Designing a nanobody against argininosuccinate lyase from Xanthomonadales

Target sequence: MRTVLLALSLFALPAVSHAYSFTITNSSSSRITGVEVSEDGRSWGYFDIGRGIPAGTSTEVVWDSSTDDSGCEWQVRATFADESVSDPTSFDFCEEDLEIEFDD

Starting nanobody, numbered sequentially along the chain: QVQLVESGGGSVQAGGSLRLSCVASGDISSIYFVGWFRQAPGKEREGVAALDIPSGLKYYADSVKGRFTVSLDNAKNTVYLQMNSLKPEDTALYYCAASDDDGYIDLDDSEFDYWGQGTQVTVSA

Folding the sequences together gives this model.
């Protein structure tokens, strides 16, 4: 009868995934020795932070490519050289220029 | 056995840019961590930026993040510090430093084994 099929350019929207990287700022007085991330609060993975993040510095942290099809919301916690551990806190990692600051 | 030679210092007006270079020579195969420090007159020497060579991770003091960028040119054994949006507070003698320690390291001048002689940066209002 009528077959007006508009060519929809709706496929420009990619599957939402975390950004390539984010920034960690260590505003504490202790070196960060580990940064862990969890989607479900039970299974935890580690970011590669080399030899840690010195107190009073910021660094860019890069997601492992094995997580490219993962979601946006992850809990993060940090372990410090004084053996303290931050409380897990959720962040939206699909946000461009995300900065996570630790201050204890 | 490691030699570090800084260059690229000078005088600029506030808002200007400078690029510092640090050429490394000698037994550099065991260098794991390189950094930039600065000392203003009457102040303690402070860490500005650093690079962990194995991981490629870069670290910045809060006072310079977003304005300074550290980078490495492996072909030239040269570490750079690109300094943008310079402020009078950035006026200091800038040092390149390196560590052959393969453990955890703080951005503290006592943790670095090798030092250059420094290059002066002066930022006028």
């Amino acid at each position: 009868m009528r077959t007006v099929l508009l060519a929809l350019s709706l496929f420009a929207l990619p599957a939402v995934s975390h950004a390539y990287s984010f920034t960690i700022t260590n505003s504490s007085s202790s070196r960060i020795t580990g940064v862990e991330v969890s989607e479900d609060g039970r299974s935890w993975g580690y970011f590669d932070i080399g030899r840690g993040i010195p107190a009073g510095t910021s660094t860019e942290v890069v997601w492992d490519s094995s997580t490219d099809d993962s979601g946006c919301e992850w809990q993060v916690r940090a372990t410090f050289a004084d053996e303290s551990v931050s409380d897990p806190t959720s962040f939206d990692f699909c946000e461009e220029d995300l900065e996570i600051e630790f201050d204890d | 056995q490691v030699q570090l030679v800084e260059s690229g210092g000078g005088s600029v007006q506030a808002g200007g840019s400078l690029r510092l270079s640090c050429v490394a020579s000698g037994d550099i195969s065991s260098i794991y961590f390189v950094g930039w420090f600065r000392q203003a007159p009457g102040k303690e020497r402070e860490g500005v930026a650093a690079l962990d060579i194995p991981s490629g991770l870069k670290y910045y003091a809060d006072s310079v993040k977003g304005r300074f960028t550290v980078s490495l040119d492996n072909a030239k054994n040269t570490v750079y510090l690109q300094m943008n949006s310079l402020k009078p507070e950035d006026t200091a003698l800038y040092y390149c430093a390196a560590s052959d320690d393969d453990g955890y390291i703080d951005l503290d001048d006592s943790e670095f084994d090798y030092w250059g002689q420094g290059t002066q940066v002066t930022v006028s209002a």

All structures and outcomes here are computed predictions, and none has been checked by experiment.

1. Q: What follows from changing the binder's aspartate 102 to glycine and leucine 107 to tyrosine, both in CDR3?
A: The variant scores below the starting design, which remains the reference, the best design so far. Asp102 only grazes target Arg51, while Leu107 rests against target Pro54 and Thr57. Tyrosine may be too bulky there, or glycine may loosen the loop, but the variant has no reliable placement from which to judge.

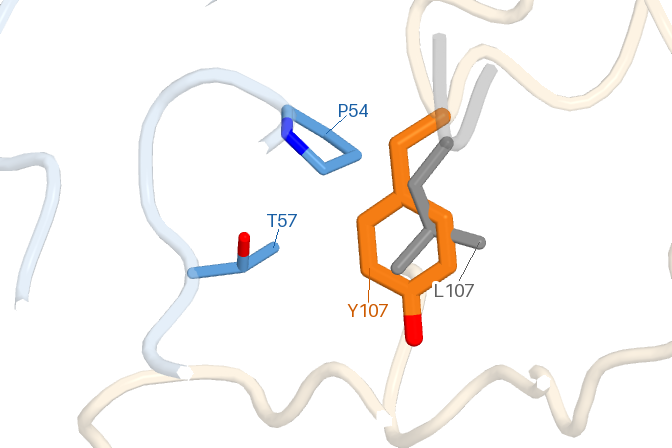
Leucine 107 to tyrosine beside target Pro54 and Thr57, with the old side chain gray, the new one orange and target residues blue. Dashes in these pictures mark polar contacts in a single prediction; the text counts only contacts that most of the models share.

2. Q: How does the binder respond to leucine 57 to serine and lysine 58 to serine in CDR2, plus leucine 107 to aspartate?
A: Predicted binding is reduced, and the pose becomes uncertain. In the reference, Leu57 lies against target Ile49, and Lys58 hydrogen-bonds through its backbone to target Thr59. Serine could keep a backbone bond, so losing the nonpolar surface of both leucines is the likelier cause.

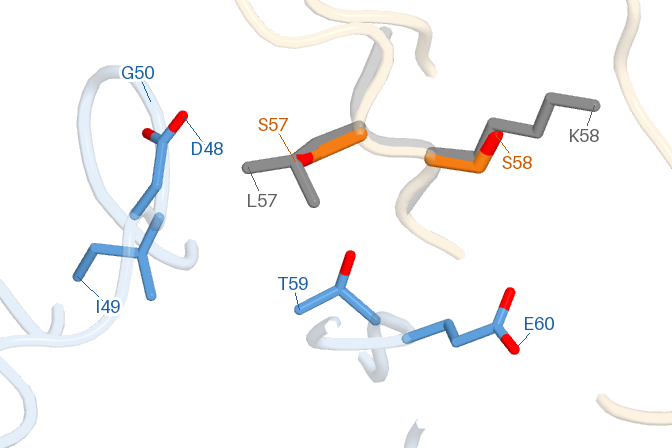
Leucine 57 to serine and lysine 58 to serine, overlaid on the reference pose near target Ile49 and Thr59.

3. Q: What about tyrosine 59 to asparagine in CDR2, with glycine 103 to histidine in CDR3?
A: The pair is predicted to destabilize the complex. Binder Tyr59 covers target Gly52, Ile53, Pro54, Thr57 and Thr59, and hydrogen-bonds to the backbone of Ile49 and Gly52. Asparagine is probably too small and polar for that patch. Histidine might also disturb the backbone bond from Gly103 to target Arg51, though the new contacts are unresolved.

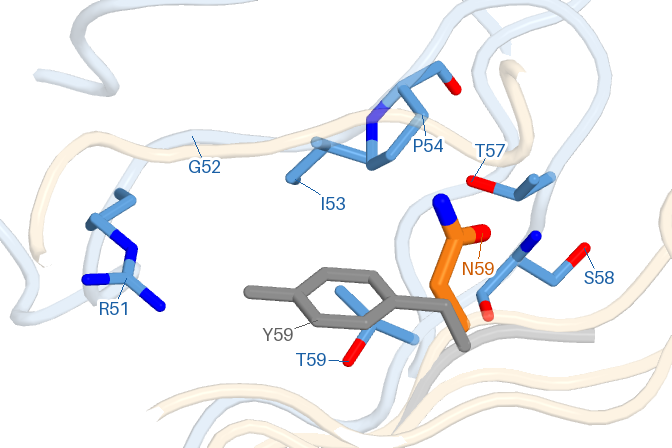
Tyrosine 59 to asparagine, overlaid on the reference pose near target Gly52, Ile53, Pro54 and Thr59.

4. Q: Suppose aspartate 52 goes to asparagine in CDR2, and isoleucine 105 to leucine in CDR3?
A: This design scores below the reference and cannot be placed with confidence. Neutral asparagine cannot reproduce the salt bridge from Asp52 to target Arg51. Ile105 only brushes target Arg31, Arg51 and Pro54, but leucine branches differently and could reshape the loop. Either replacement may be responsible.

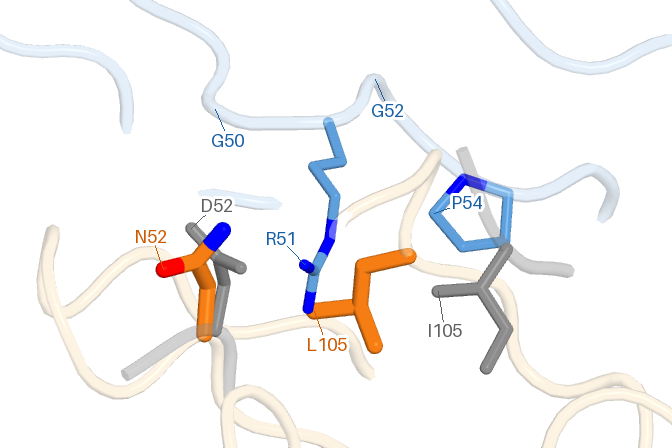
Aspartate 52 to asparagine and isoleucine 105 to leucine, overlaid on the reference pose near target Arg51 and Pro54.

5. Q: What is the effect of tyrosine 32 to arginine and phenylalanine 33 to tryptophan in CDR1, with isoleucine 105 to leucine?
A: Predicted binding is reduced, with no dependable pose. The ring of Tyr32 leans on target Arg51, and Phe33 makes only glancing contact with it. Aromatic rings pair well with arginine, whereas a second positive charge may repel it, although the other replacements could also contribute.

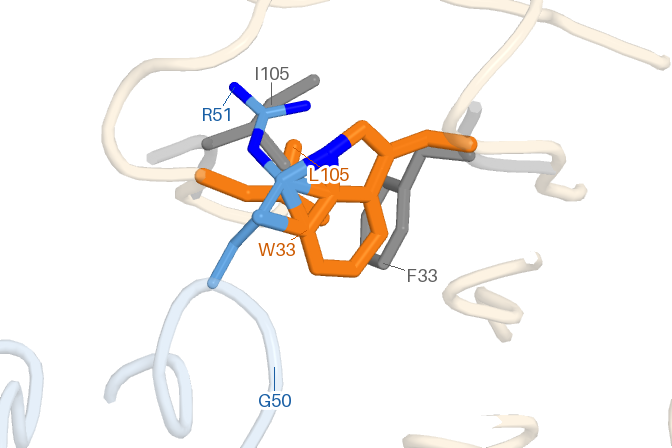
Isoleucine 105 to leucine and phenylalanine 33 to tryptophan, with target Gly50 and Arg51.

6. Q: How do lysine 58 to histidine, tyrosine 104 to histidine and leucine 107 to glutamine fare together?
A: They are predicted to destabilize the complex, and its arrangement is left in doubt. Tyr104 in CDR3 sits against target Arg31, Arg51 and Gly52. Histidine offers a smaller ring there, and glutamine brings a polar group to Leu107's spot on target Pro54. Poorer packing is plausible, while Lys58's backbone bond need not depend on its side chain.

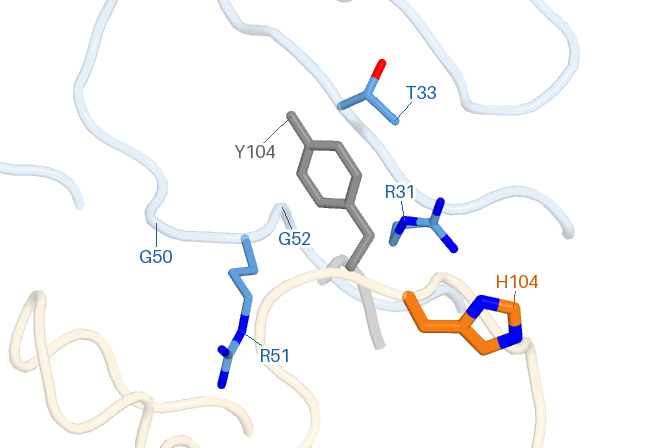
Tyrosine 104 to histidine, overlaid on the reference pose near target Arg31, Arg51 and Gly52.

7. Q: What happens with leucine 57 to proline and aspartate 102 to glutamate?
A: The result scores below the reference and yields no trustworthy pose. Glutamate keeps the charge of a residue that hardly meets target Arg51. Proline is the stronger suspect, since it shortens the reach toward target Ile49 and constrains the backbone next to Lys58's hydrogen bond.

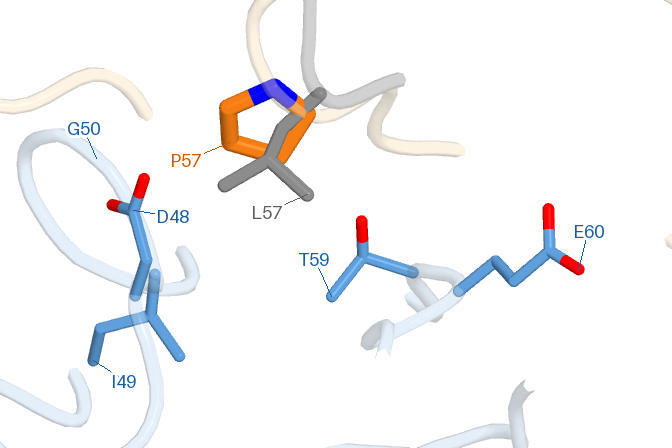
Leucine 57 to proline, overlaid on the reference pose near target Ile49 and Thr59.

8. Q: What comes of phenylalanine 33 to aspartate, glycine 103 to glutamine and leucine 107 to aspartate?
A: Predicted binding is reduced. Phe33 and Gly103 both lie by target Arg51, but without a settled pose there is no evidence that the new polar groups engage it. Removing Phe33's ring may unsettle the binder itself, and aspartate again seems a poor substitute for Leu107 against target Pro54.

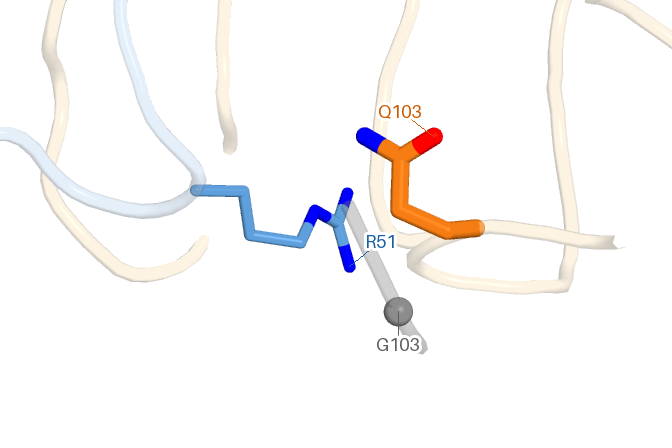
Glycine 103 to glutamine, overlaid on the reference pose beside target Arg51.

9. Q: And aspartate 101 to threonine with glycine 103 to threonine, both in CDR3?
A: Predicted binding is essentially unchanged, so the reference stays. Thr103 keeps the backbone hydrogen bond to target Arg51, showing that glycine is not required for it in the model. Thr101 loses its own backbone bond and only skims Arg51, while binder Tyr59 slips off target Thr57. Those contacts appear dispensable in this variant.

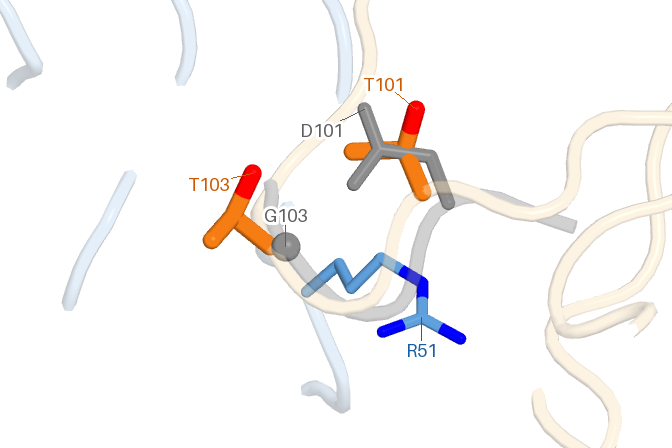
Glycine 103 to threonine and aspartate 101 to threonine, with target Arg51.

10. Q: Where do phenylalanine 33 to tyrosine and tyrosine 59 to isoleucine leave the design?
A: It scores below the reference, and its position on the target is unclear. The first replacement merely adds a hydroxyl near target Arg51. The second stays hydrophobic but gives up Tyr59's hydrogen bonds and the flat ring that spans target Gly52 to Thr59, suggesting that hydrophobicity alone is insufficient there.

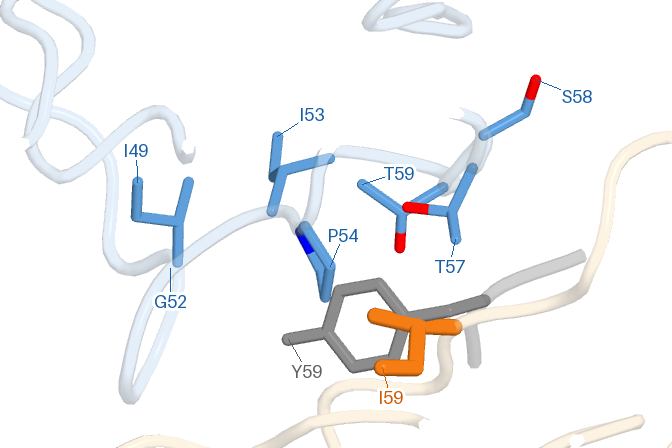
Tyrosine 59 to isoleucine, with target Ile49, Gly52, Ile53, Pro54 and Thr59.

11. Q: What results from tyrosine 32 to arginine, phenylalanine 33 to methionine and isoleucine 105 to leucine?
A: The combination is predicted to destabilize the complex, again without a credible pose. It differs from round 5 only at position 33, so suspicion falls on the shared replacements, especially arginine in place of the ring against target Arg51. Neither round tests them separately or retains Phe33.

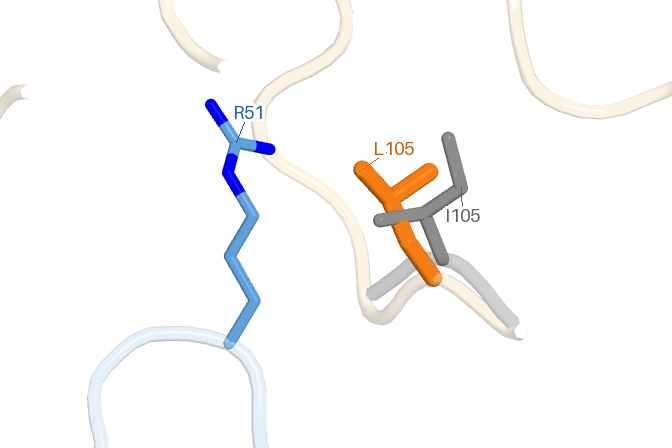
Isoleucine 105 to leucine, with target Arg51.

12. Q: What do tyrosine 104 to phenylalanine and aspartate 106 to threonine do in CDR3?
A: Predicted binding is reduced, and the new contacts cannot be established. Phenylalanine keeps the ring that meets target Arg31, Arg51 and Gly52, dropping only the hydroxyl. Threonine removes the charge behind Asp106's salt bridge to target Arg31, which may be the greater loss.

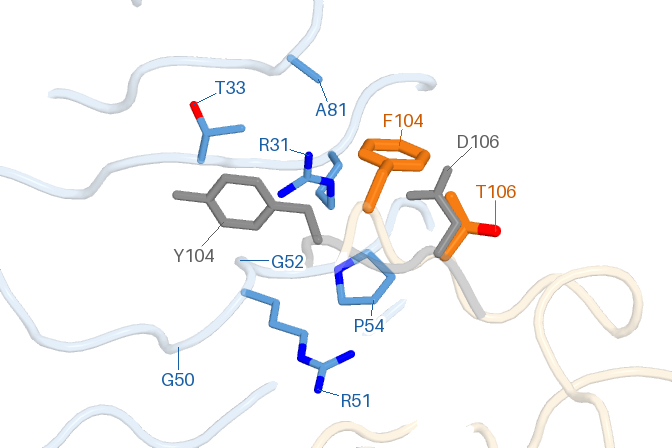
Tyrosine 104 to phenylalanine and aspartate 106 to threonine, with target Arg31, Arg51 and Gly52.

13. Q: What follows from proline 54 to glutamate and tyrosine 59 to phenylalanine, both in CDR2?
A: Predicted binding is improved, and this design becomes the reference. The binder's Pro54 had no consistent contact, whereas Glu54 forms a salt bridge with target Arg51. Phe59 loses the hydrogen bonds to the target backbone yet still covers target Gly52, Ile53, Pro54, Thr57 and Thr59. The ring therefore seems to matter more than the hydroxyl. The new charge pair may explain the gain, though neither replacement is tested alone.

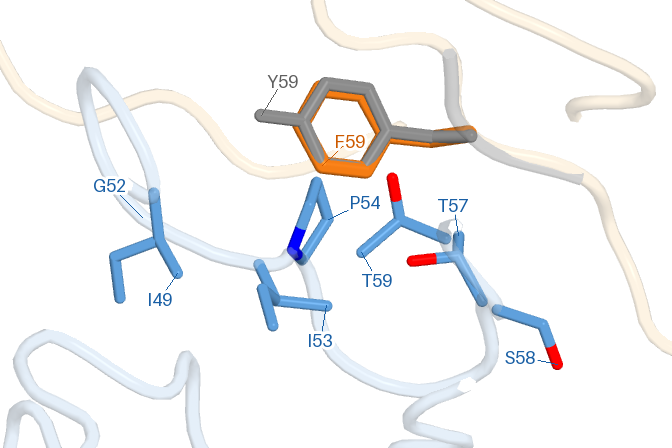
Tyrosine 59 to phenylalanine, with target Gly52, Ile53, Pro54, Thr57 and Thr59.

14. Q: How does the binder take phenylalanine 59 to serine, glycine 103 to glutamate and aspartate 106 to arginine?
A: It scores far below the reference and has no convincing pose. Serine strips away Phe59's broad contact, and arginine puts a like charge where Asp106 paired with target Arg31. Both are plausible causes. Gly103 only grazes target Arg51 in this reference, so glutamate's part is harder to judge.

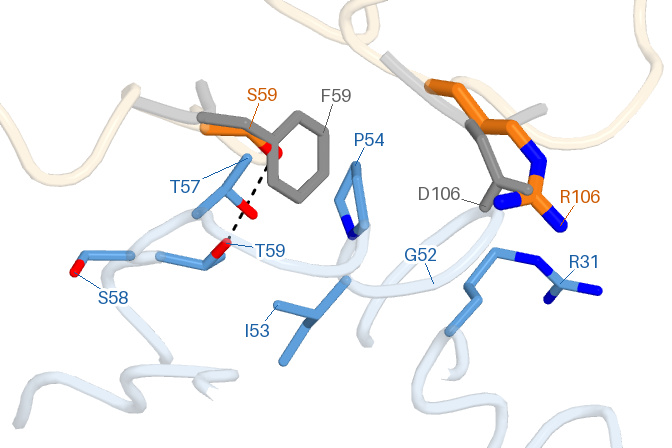
Phenylalanine 59 to serine and aspartate 106 to arginine, with target Arg31, Ile53, Pro54 and Thr59.

15. Q: What about tyrosine 32 to tryptophan with isoleucine 105 to valine?
A: These replacements are predicted to stabilize the complex, and both join the reference. Trp32 keeps the contact with target Arg51, where its larger ring may suit the flat, charged group. Val105 lightly touches target Arg31 and Pro54, as Ile105 did, and now Arg51 too. Unlike leucine, it retains isoleucine's branching near the backbone. Elsewhere, framework Lys65 gains a hydrogen bond to target Ser58, and Asp52 loses its salt bridge to Arg51, so that bridge appears unnecessary with Glu54 present.

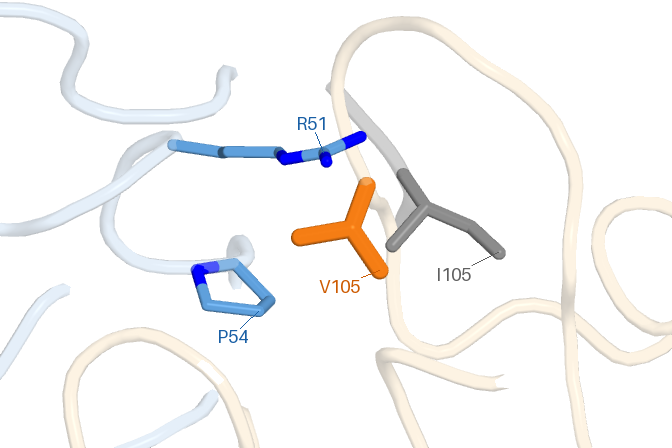
Isoleucine 105 to valine, with target Arg51 and Pro54.

16. Q: What is the effect of serine 55 to asparagine and leucine 57 to methionine in CDR2, with serine 99 to alanine in CDR3?
A: The variant scores above the reference, and all three replacements are kept. Met57 preserves the contact with target Ile49 and also reaches target Thr59, perhaps because it is longer and more flexible than leucine. Asn55 brushes target Ile49 and Gly50, where Ser55 brushed only Gly50. Position 99 has no lasting target contact before or after, so contacts cannot explain any part it plays.

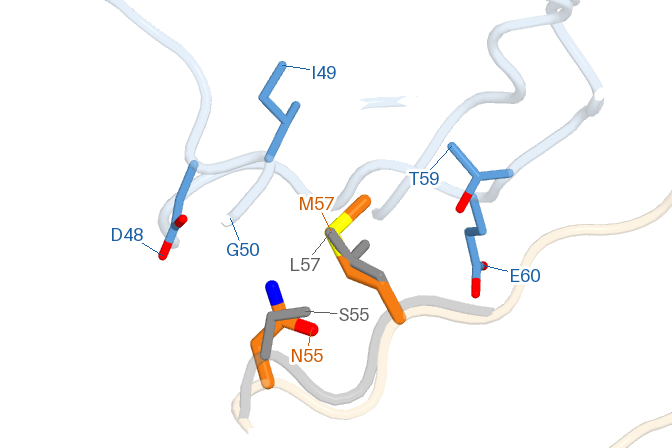
Leucine 57 to methionine and serine 55 to asparagine, with target Ile49, Gly50 and Thr59.

The best design combines the replacements of rounds 13, 15 and 16. It scores far above the start, and its interface is predicted with confidence.

Final nanobody: QVQLVESGGGSVQAGGSLRLSCVASGDISSIWFVGWFRQAPGKEREGVAALDIENGMKFYADSVKGRFTVSLDNAKNTVYLQMNSLKPEDTALYYCAAADDDGYVDLDDSEFDYWGQGTQVTVSA

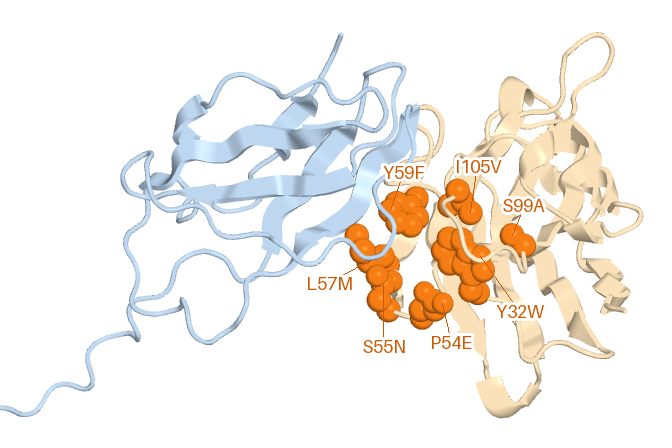
The final complex, with the target pale blue, the binder pale orange and side chains that differ from the start as orange spheres.

What this target wants

Around the target's loop residue Arg51, the predictions favor an aromatic ring and a negative charge, supplied by binder Trp32 and Glu54, with backbone hydrogen bonds from Asp101 and Gly103. Binder Tyr104 rests on target Arg31.

Where that loop runs into a strand, they favor hydrophobic cover. Binder position 59 appears to need an aromatic ring over target Ile53, Pro54, Thr57 and Thr59. Position 57 suits a long nonpolar side chain against target Ile49, while Val105 and Leu107 meet target Pro54 and Thr57, respectively. Along the strand, binder Lys58 and framework Tyr60 use their backbones to bond to target Thr59 and Ser58. Framework Lys65 adds hydrogen bonds to target Thr25 and Ser58 and a salt bridge to Glu99.

The predictions disfavor arginine at binder positions 32 and 106, nonaromatic residues at 59, serine or proline at 57, leucine at 105, and polar or bulkier substitutes for Leu107. Because every round combines replacements, these preferences are inferences from patterns across variants.